Editing a nanobody against a DUF2325 domain from Clostridia

An arginine near the C-terminus stands out on this target, a DUF2325 domain-containing protein from Clostridia. Set in a helix among hydrophobic neighbours, it offers a binder both a positive charge and a long stem to lie against. Every structure here is computed, and any effect on binding is a prediction rather than a measurement.

The target sequence, possibly one domain of the protein, is: MCLFLVGGDRLGNINRNLLEWGFTEIVHIDGRKSPSPKQITIPAKTDAVVVLTDFINHNTCEIIKKQAKERDIPIVFSKRSWACLACKLRTISC

The starting nanobody, 113 residues long, is: QVQLVESGGGLVQPGRSLRLSCAASGYDGNFFMMAWYRQAPGKQRELVASILIGGSTKYADSVKGRFTISRDNGKNTVYLQMNSLKPEDTAVYYCNVGGREYWGQGTQVTVSS

Predicted starting complex, target first:
């Protein structure tokens, strides 16, 4: 079960906590890079997308939202804290 | 406070089927991930299957091809269809939502000839 994680530069305990949640693979893109269209593509095997909103540019966020919607992939927006992310991952309407 | 009510466990012969259900209440939305775990006597609790709100599933290797997890978001309910049951599947089966936060009381599944 593959998670595409966009934003943030250091995950701290988030990576371990996501694996304990049941994701088997995490693909992380640093939110500080200037993305190009070739670099902003949700991987083909992605089951869910998490966007860490603290350090993501608006254009990157909009491209990811559009791709997730087109592929019917669930997407979650959260601050870069595990407390916030766990709340969002608990429910869609958190 | 979230409450989980499991049902569908029982005693069955090897090769038979059971369907487990778990209804979540006390919460006003859909859980991002719902899961079934099991614990046999003297063993650690292990993941059996999980399902994301988008429908993506994960199975333990020991149950692939025999068990099917599904969910009904309208009823906030998760199901486990268990086919071709084996004595090794004997365990207490627990419903889990909210990551590792909310657990049902468990339902006993016993597979014995």
């Amino acid at each position: 079960m593959c998670l595409f994680l966009v934003g943030g530069d250091r995950l701290g305990n988030i990576n371990r906590n996501l694996l304990e949640w049941g994701f088997t693979e995490i693909v992380h893109i640093d939110g500080r890079k200037s993305p190009s269209p070739k670099q902003i593509t949700i991987p083909a095997k992605t089951d869910a997308v998490v966007v860490l909103t603290d350090f993501i540019n608006h254009n990157t966020c909009e491209i990811i939202k559009k791709q997730a919607k087109e592929r019917d992939i669930p997407i979650v927006f959260s601050k870069r804290s595990w407390a916030c992310l766990a709340c969002k991952l608990r429910t869609i309407s958190c | 406070q979230v409450q989980l009510v499991e049902s569908g466990g029982g005693l069955v012969q090897p090769g038979r089927s059971l369907r487990l259900s778990c209804a979540a209440s006390g919460y006003d939305g859909n859980f991002f991930m719902m899961a079934w775990y099991r614990q046999a006597p003297g063993k650690q609790r292990e993941l059996v299957a999980s399902i994301l709100i988008g429908g993506s599933t994960k199975y333990a290797d020991s149950v692939k091809g025999r068990f099917t997890i599904s969910r009904d978001n309208g009823k906030n309910t998760v199901y486990l269809q268990m086919n071709s049951l084996k004595p090794e599947d004997t365990a207490v089966y627990y419903c889990n939502v909210g990551g590792r936060e909310y657990w049902g009381q468990g339902t006993q599944v016993t597979v014995s000839s």

Numbering runs sequentially along each chain, not by an antibody scheme. The arginine is target Arg90, and binder Glu101 and Tyr102 in CDR3 meet it with a salt bridge and a packing contact. In CDR1, binder Phe32 lies against target Ala48, Val76, Leu89 and Ile92, while binder Met33 touches target Trp21 and Phe23. CDR2 faces the target's Met1 and Asp47. Each round edits the current lead, the best design so far, and is compared with it.

Round 1 introduces S56R + K58R + R100P, and the design ranks higher. In CDR2, Ser56 had hydrogen-bonded to target Asp47; Arg56 lies against that residue and reaches the backbone of target Arg71 and Asp72. Lys58 had rested on target Thr24, whereas Arg58 forms a salt bridge with Asp47, touches Met1 and bonds to the Lys45 backbone. In CDR3, Arg100 only grazed target Glu20, and proline makes no lasting contact. Long, positive hydrogen-bond donors plausibly suit an acidic patch with exposed backbone, though this round cannot divide the credit. All three edits are kept.

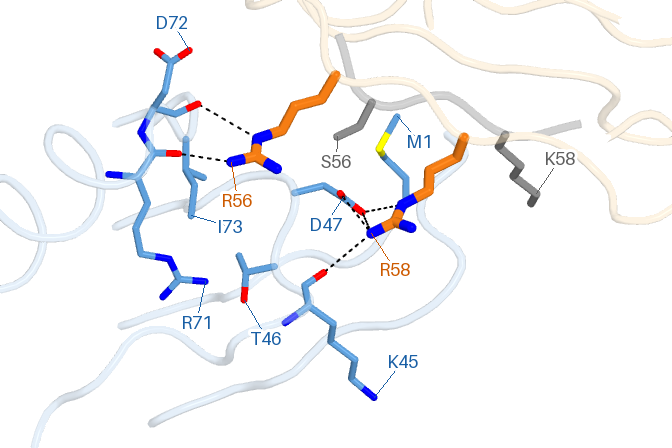
S56R and K58R near target Met1, Lys45, Asp47, Arg71 and Asp72, with old side chains gray, new ones orange and target residues blue. Here and below, any dashes link polar atoms that lie close in one sampled model; the discussion ignores those that don't recur across predictions.

Round 2 makes G29S in CDR1, and the modelled interface improves. Gly29 brushed target Thr91, and serine has no steady partner. Elsewhere, binder Ser50 gains contact with target Met1, and binder Arg58 loses its bond to Lys45. These contacts do not explain the gain, although serine may stiffen the loop. Ser29 joins the current lead.

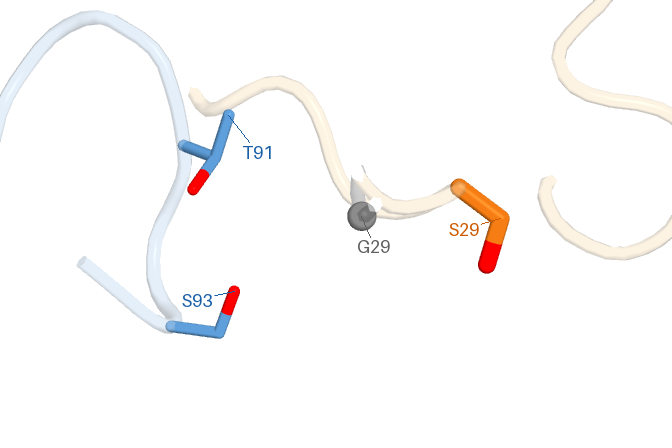
G29S beside target Thr91 and Ser93.

With R56Y in round 3, the design ranks far lower. Binder Arg56 lay along target Asp47 and bonded to the Arg71 backbone; the tyrosine variant cannot be placed with confidence. A rigid, neutral ring probably substitutes poorly for a flexible cation here, and arginine stays.

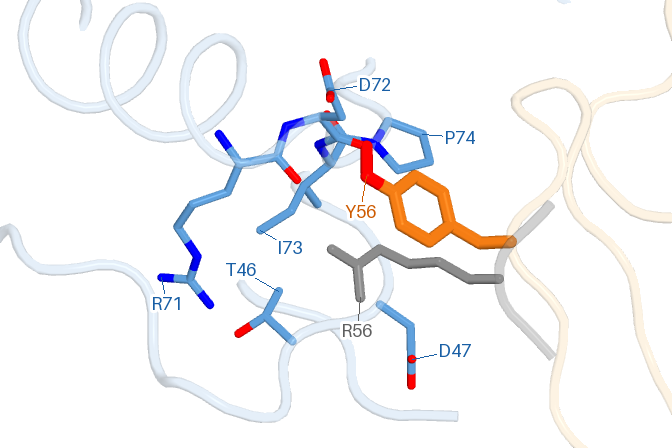
R56Y among target Asp47, Arg71, Asp72 and Pro74.

Round 4 combines S50F + L52Y + G99D, and predicted binding is greatly reduced. In CDR2, Ser50 and Leu52 both touched target Met1, with Leu52 also meeting Asp47. In CDR3, Gly99 made a backbone-to-backbone hydrogen bond with target Trp21. No reliable pose emerges. All three replacements add bulk at contact points, so crowding is possible, but the cause cannot be assigned. The set is discarded.

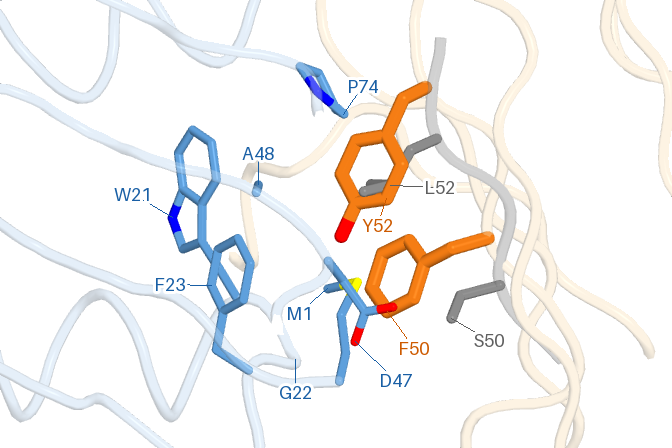
L52Y and S50F near target Met1, Trp21, Phe23 and Asp47.

Round 5 tries F31L + T57L + G99D, which ranks much worse. Binder Phe31 in CDR1 had covered target Arg90 and Thr91, while Thr57 in CDR2 scarcely reached Met1. Again the pose is uncertain. The edit shared with round 4 casts suspicion on Asp99, but losing the Phe31 ring could also matter. The current lead stands.

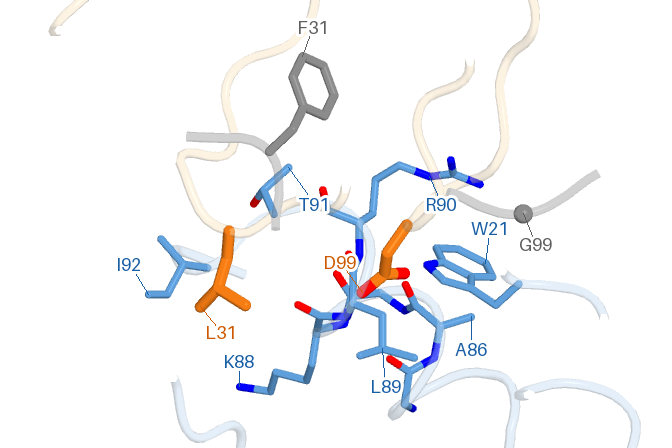
G99D and F31L, laid onto the earlier design's pose, near target Trp21, Arg90 and Thr91.

In round 6, G99L is made alone, and the modelled interface deteriorates sharply. Gly99 brought the binder's backbone up to that of target Trp21, and with leucine no dependable arrangement is found. So close an approach may leave no room for a branched side chain. Glycine is retained.

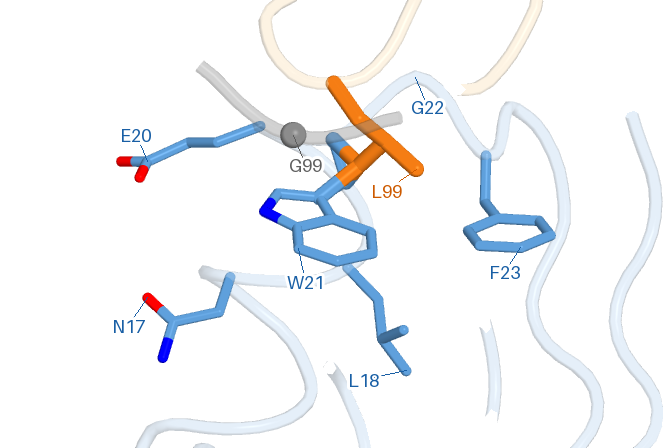
G99L beside target Glu20, Trp21 and Gly22.

F32L, in round 7, ranks far lower. Binder Phe32 spanned target Ala48, Pro74, Val76 and Leu89 and shared a backbone hydrogen bond with Arg90. Leucine keeps only Pro74 and Leu89, and binder Ser50 also leaves Met1. Hydrophobicity alone seems insufficient: this patch appears to need the reach and flat shape of a phenyl ring. Phe32 remains.

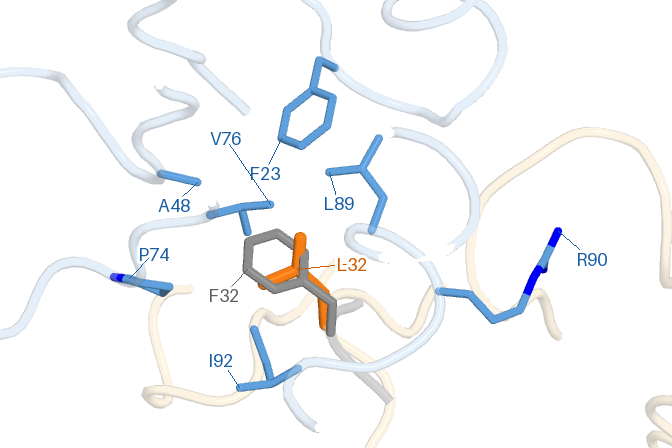
F32L among target Ala48, Pro74, Val76, Leu89 and Arg90.

Round 8 brings F31L + S50V + G99Y, and predicted binding is heavily reduced. The edits alter the binder's contacts with target Arg90 and Thr91, Met1, and Trp21, respectively, and leave no trustworthy pose. Replacing Gly99 could account for this by itself, so little is learned about Leu31 or Val50. None is adopted.

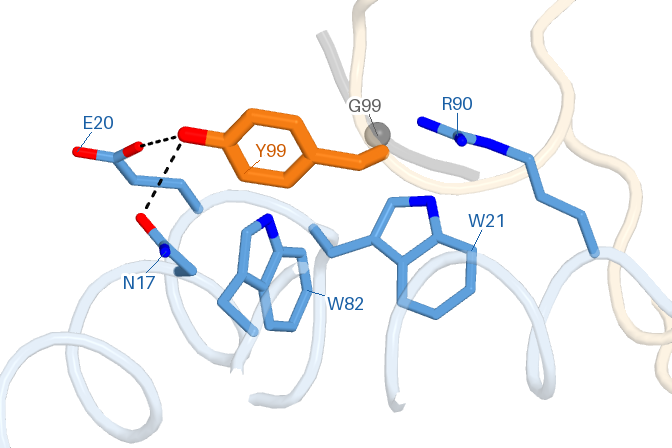
G99Y near target Glu20, Trp21, Trp82 and Arg90.

Round 9 takes G99Y on its own, and it ranks much worse. An aromatic ring might seem a good partner for target Trp21, but the existing bond runs between backbones, and the tyrosine variant has no well-defined pose. This edit is enough to produce an outcome like that of round 8, and it is dropped.

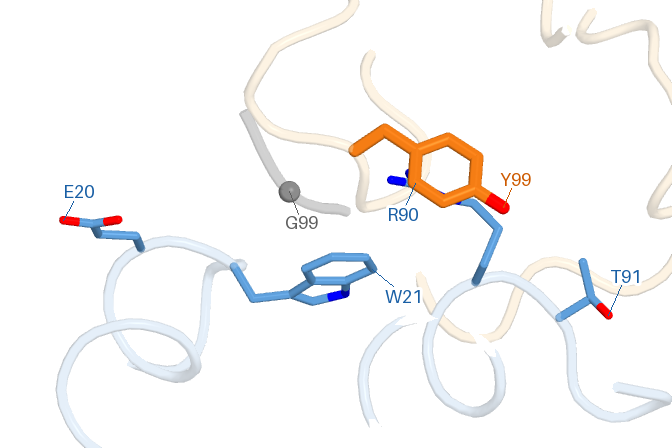
G99Y, laid onto the earlier design's pose, near target Glu20, Trp21 and Arg90.

Round 10 restores a starting residue with R56S, and the design ranks far lower. Binder Ser56 regains its hydrogen bond to target Asp47 but cannot reach the Arg71 backbone. Neighbouring contacts drift toward the starting pattern, with binder Arg58 back on target Thr24 and binder Met33 leaving Met1 and Gly22 for Trp21. This isolates one edit from round 1 and, together with R56Y, suggests that arginine's combination of reach and charge matters. Arg56 is kept.

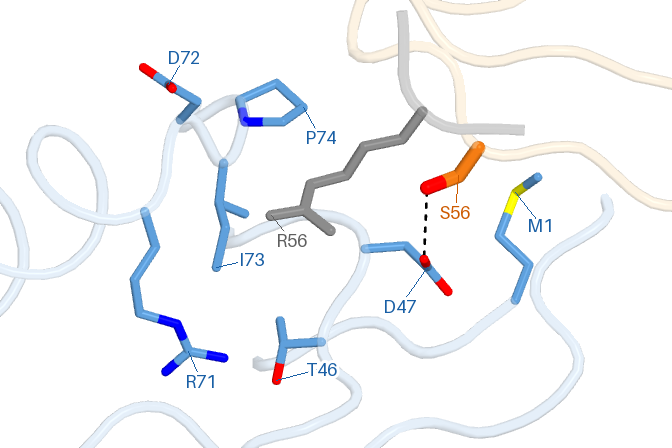
R56S near target Asp47, Arg71 and Asp72.

Under G98L + G99S in round 11, the modelled interface deteriorates markedly. These adjacent CDR3 glycines used their backbones to bond with target Arg90 and Trp21, respectively. The variant's placement is unresolved, perhaps because side chains obstruct that approach or alter the loop's shape. Both glycines stay.

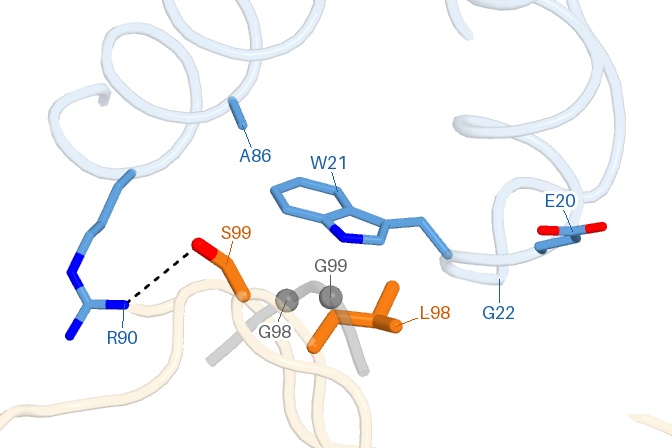
G99S and G98L near target Glu20, Trp21 and Arg90.

Round 12 tests Y27E + G99Y + Y102E, and the result ranks much worse. Binder Tyr27 in CDR1 and Tyr102 in CDR3 both lay against target Arg90, with Tyr27 also touching Thr91. Glutamates could in principle pair with the arginine, but no credible pose shows whether they do. Since G99Y is damaging alone, the charge changes cannot be judged. The current lead is unchanged.

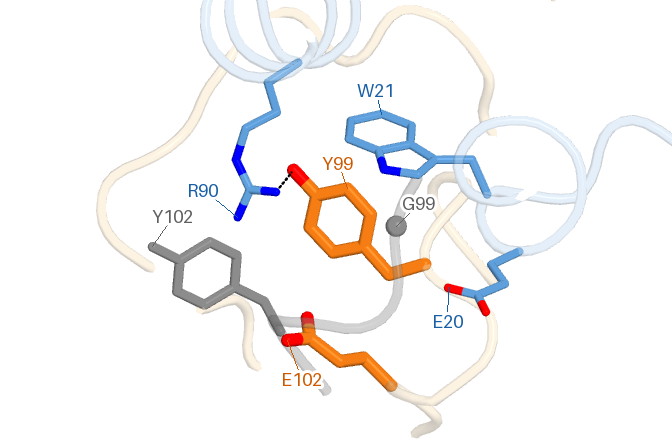
G99Y and Y102E near target Glu20, Trp21 and Arg90.

In round 13 the sole edit is G99S, and predicted binding is strongly reduced. Even this small side chain leaves the pose in doubt, where glycine had bonded to target Trp21. Serine, leucine and tyrosine all fare alike, which suggests that the position needs either no side chain or a backbone conformation that glycine adopts most easily. Gly99 remains.

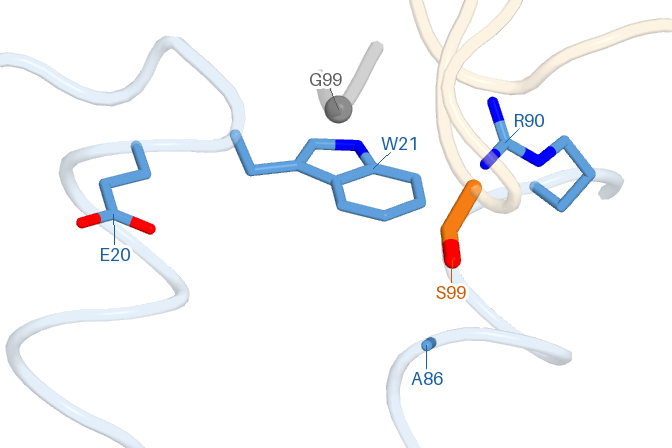
G99S, laid onto the earlier design's pose, near target Glu20, Trp21 and Arg90.

Round 14 pairs N30T + S50Q, and the design ranks better. In CDR1, Asn30's backbone bond with target Ile92 gives way to packing by threonine. In CDR2, Gln50 keeps serine's contact with target Met1 and adds hydrogen bonds to the backbone of Met1 and Gly22. Binder Met33 moves from Met1 to Trp21. The longer amide plausibly reaches polar groups that serine could not, and threonine's methyl suits an isoleucine, but neither edit is tested alone. Both enter the current lead.

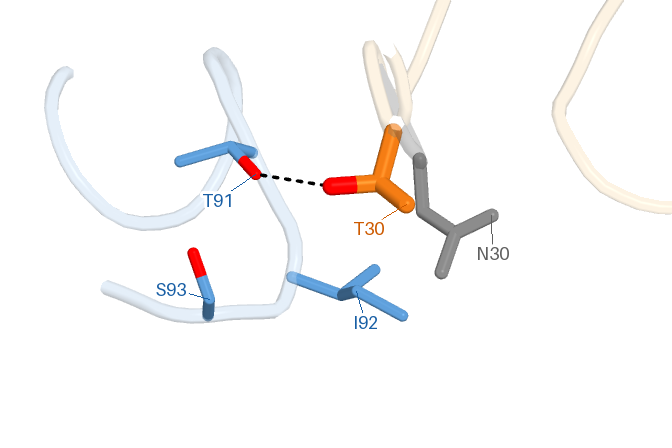
N30T beside target Thr91, Ile92 and Ser93.

With F32Y + T57V + Y102R in round 15, the modelled interface deteriorates greatly. Binder Tyr32 keeps target Val76, Leu89 and the Arg90 backbone bond but loses Ala48 and Pro74, possibly because its hydroxyl fits badly in a nonpolar patch. Val57, like threonine, hardly meets target Met1. Binder Arg102 puts a positive charge beside target Arg90, where tyrosine had packed. Binder Tyr27 gains a hydrogen bond to Arg90, but the backbones of binder Val97 and Gly98 lose theirs. Poor fit and repulsion may both contribute, and the edits are set aside.

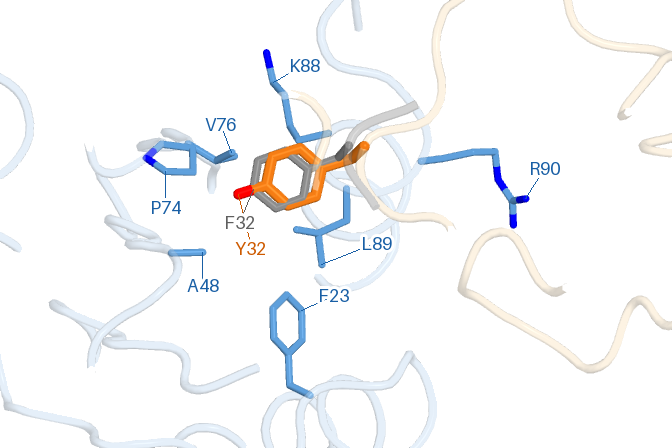
F32Y among target Ala48, Pro74, Val76, Leu89 and Arg90.

Round 16 makes G98W, which ranks far lower. Binder Gly98 bonded to target Arg90 through its backbone, and the tryptophan variant yields no convincing pose. The large ring probably cannot fit so close to the target, though the result says little about small side chains. Glycine is retained.

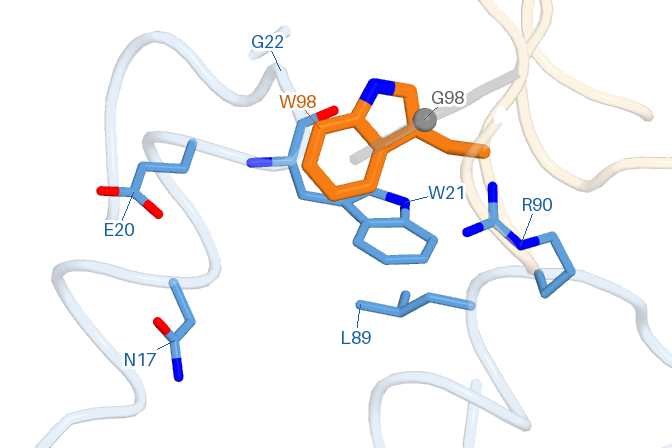
G98W, laid onto the earlier design's pose, near target Trp21, Leu89 and Arg90.

For Y27S + Q50Y + G98Y in round 17, predicted binding is much reduced. The binder gives up the ring that lay on target Arg90 and Thr91, the amide that bonded to Met1 and Gly22, and the glycine beside Arg90. The pose is again unreliable. Bulk at position 98 would be consistent with round 16, but any of the three could contribute, and none is kept.

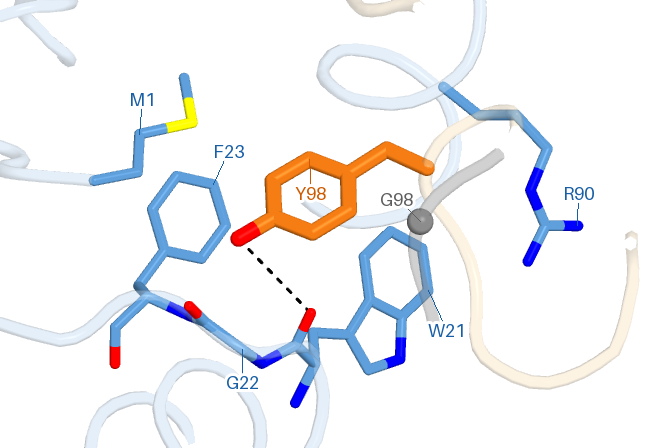
G98Y near target Trp21, Gly22, Phe23 and Arg90.

Round 18 joins F32L + R56S, and the design ranks far worse. As before, binder Leu32 holds only target Pro74 and Leu89, and binder Ser56 bonds to Asp47 without reaching Arg71 or Asp72. The losses spread: binder Arg58 gives up its salt bridge, Gln50 its bond to Met1, and Val97 its bond to Arg90. Thr30 and Gln50 evidently do not compensate, and the current lead stands.

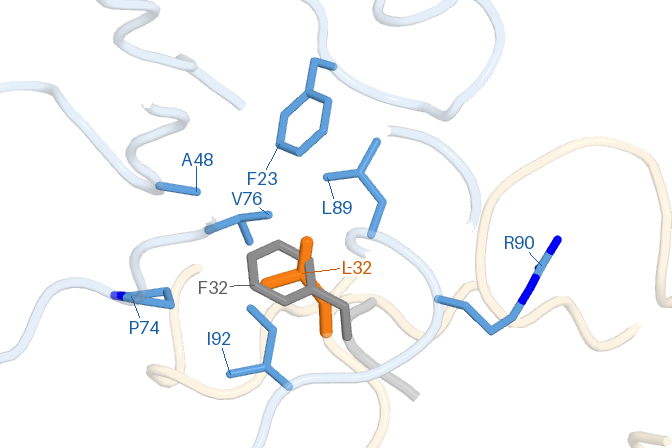
F32L among target Ala48, Pro74, Val76 and Leu89.

The best design is therefore the one from round 14, carrying G29S + N30T + S50Q + S56R + K58R + R100P. It ranks far higher than the start, and its interface is predicted with confidence.

Its sequence is: QVQLVESGGGLVQPGRSLRLSCAASGYDSTFFMMAWYRQAPGKQRELVAQILIGGRTRYADSVKGRFTISRDNGKNTVYLQMNSLKPEDTAVYYCNVGGPEYWGQGTQVTVSS

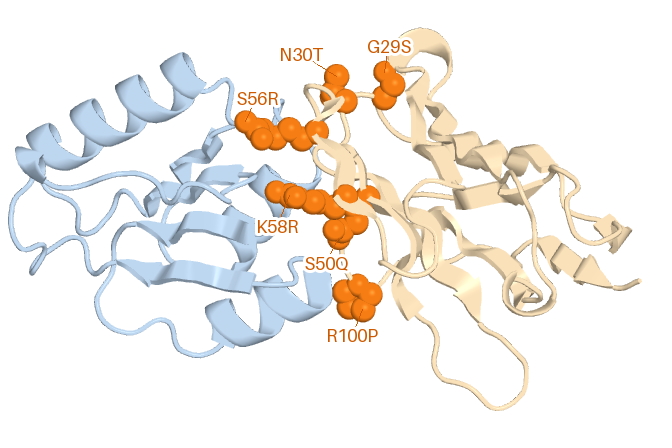
The whole final complex, with the target pale blue, the binder pale orange and side chains that differ from the start as orange spheres.

Against this target, the predictions favor phenylalanine at binder position 32 to fill the patch formed by target Ala48, Pro74, Val76 and Leu89. They favor arginine at 56, lying along target Asp47 and reaching the backbone of Arg71 and Asp72, and glycines at 98 and 99, whose backbones bond to target Arg90 and Trp21. Support is less direct for binder Arg58 pairing with Asp47, Gln50 bonding to Met1 and Gly22, and Thr30 resting on Ile92, since each arrived with other edits; Ser29 helps for no evident reason. Around target Arg90, the best model keeps aromatic rings at binder positions 27, 31 and 102 and an acid at 101. The predictions argue against any side chain at 99, bulk at 98, leucine at 32, and serine or tyrosine at 56, and more tentatively against a hydroxyl on the ring at 32 or a positive charge at 102.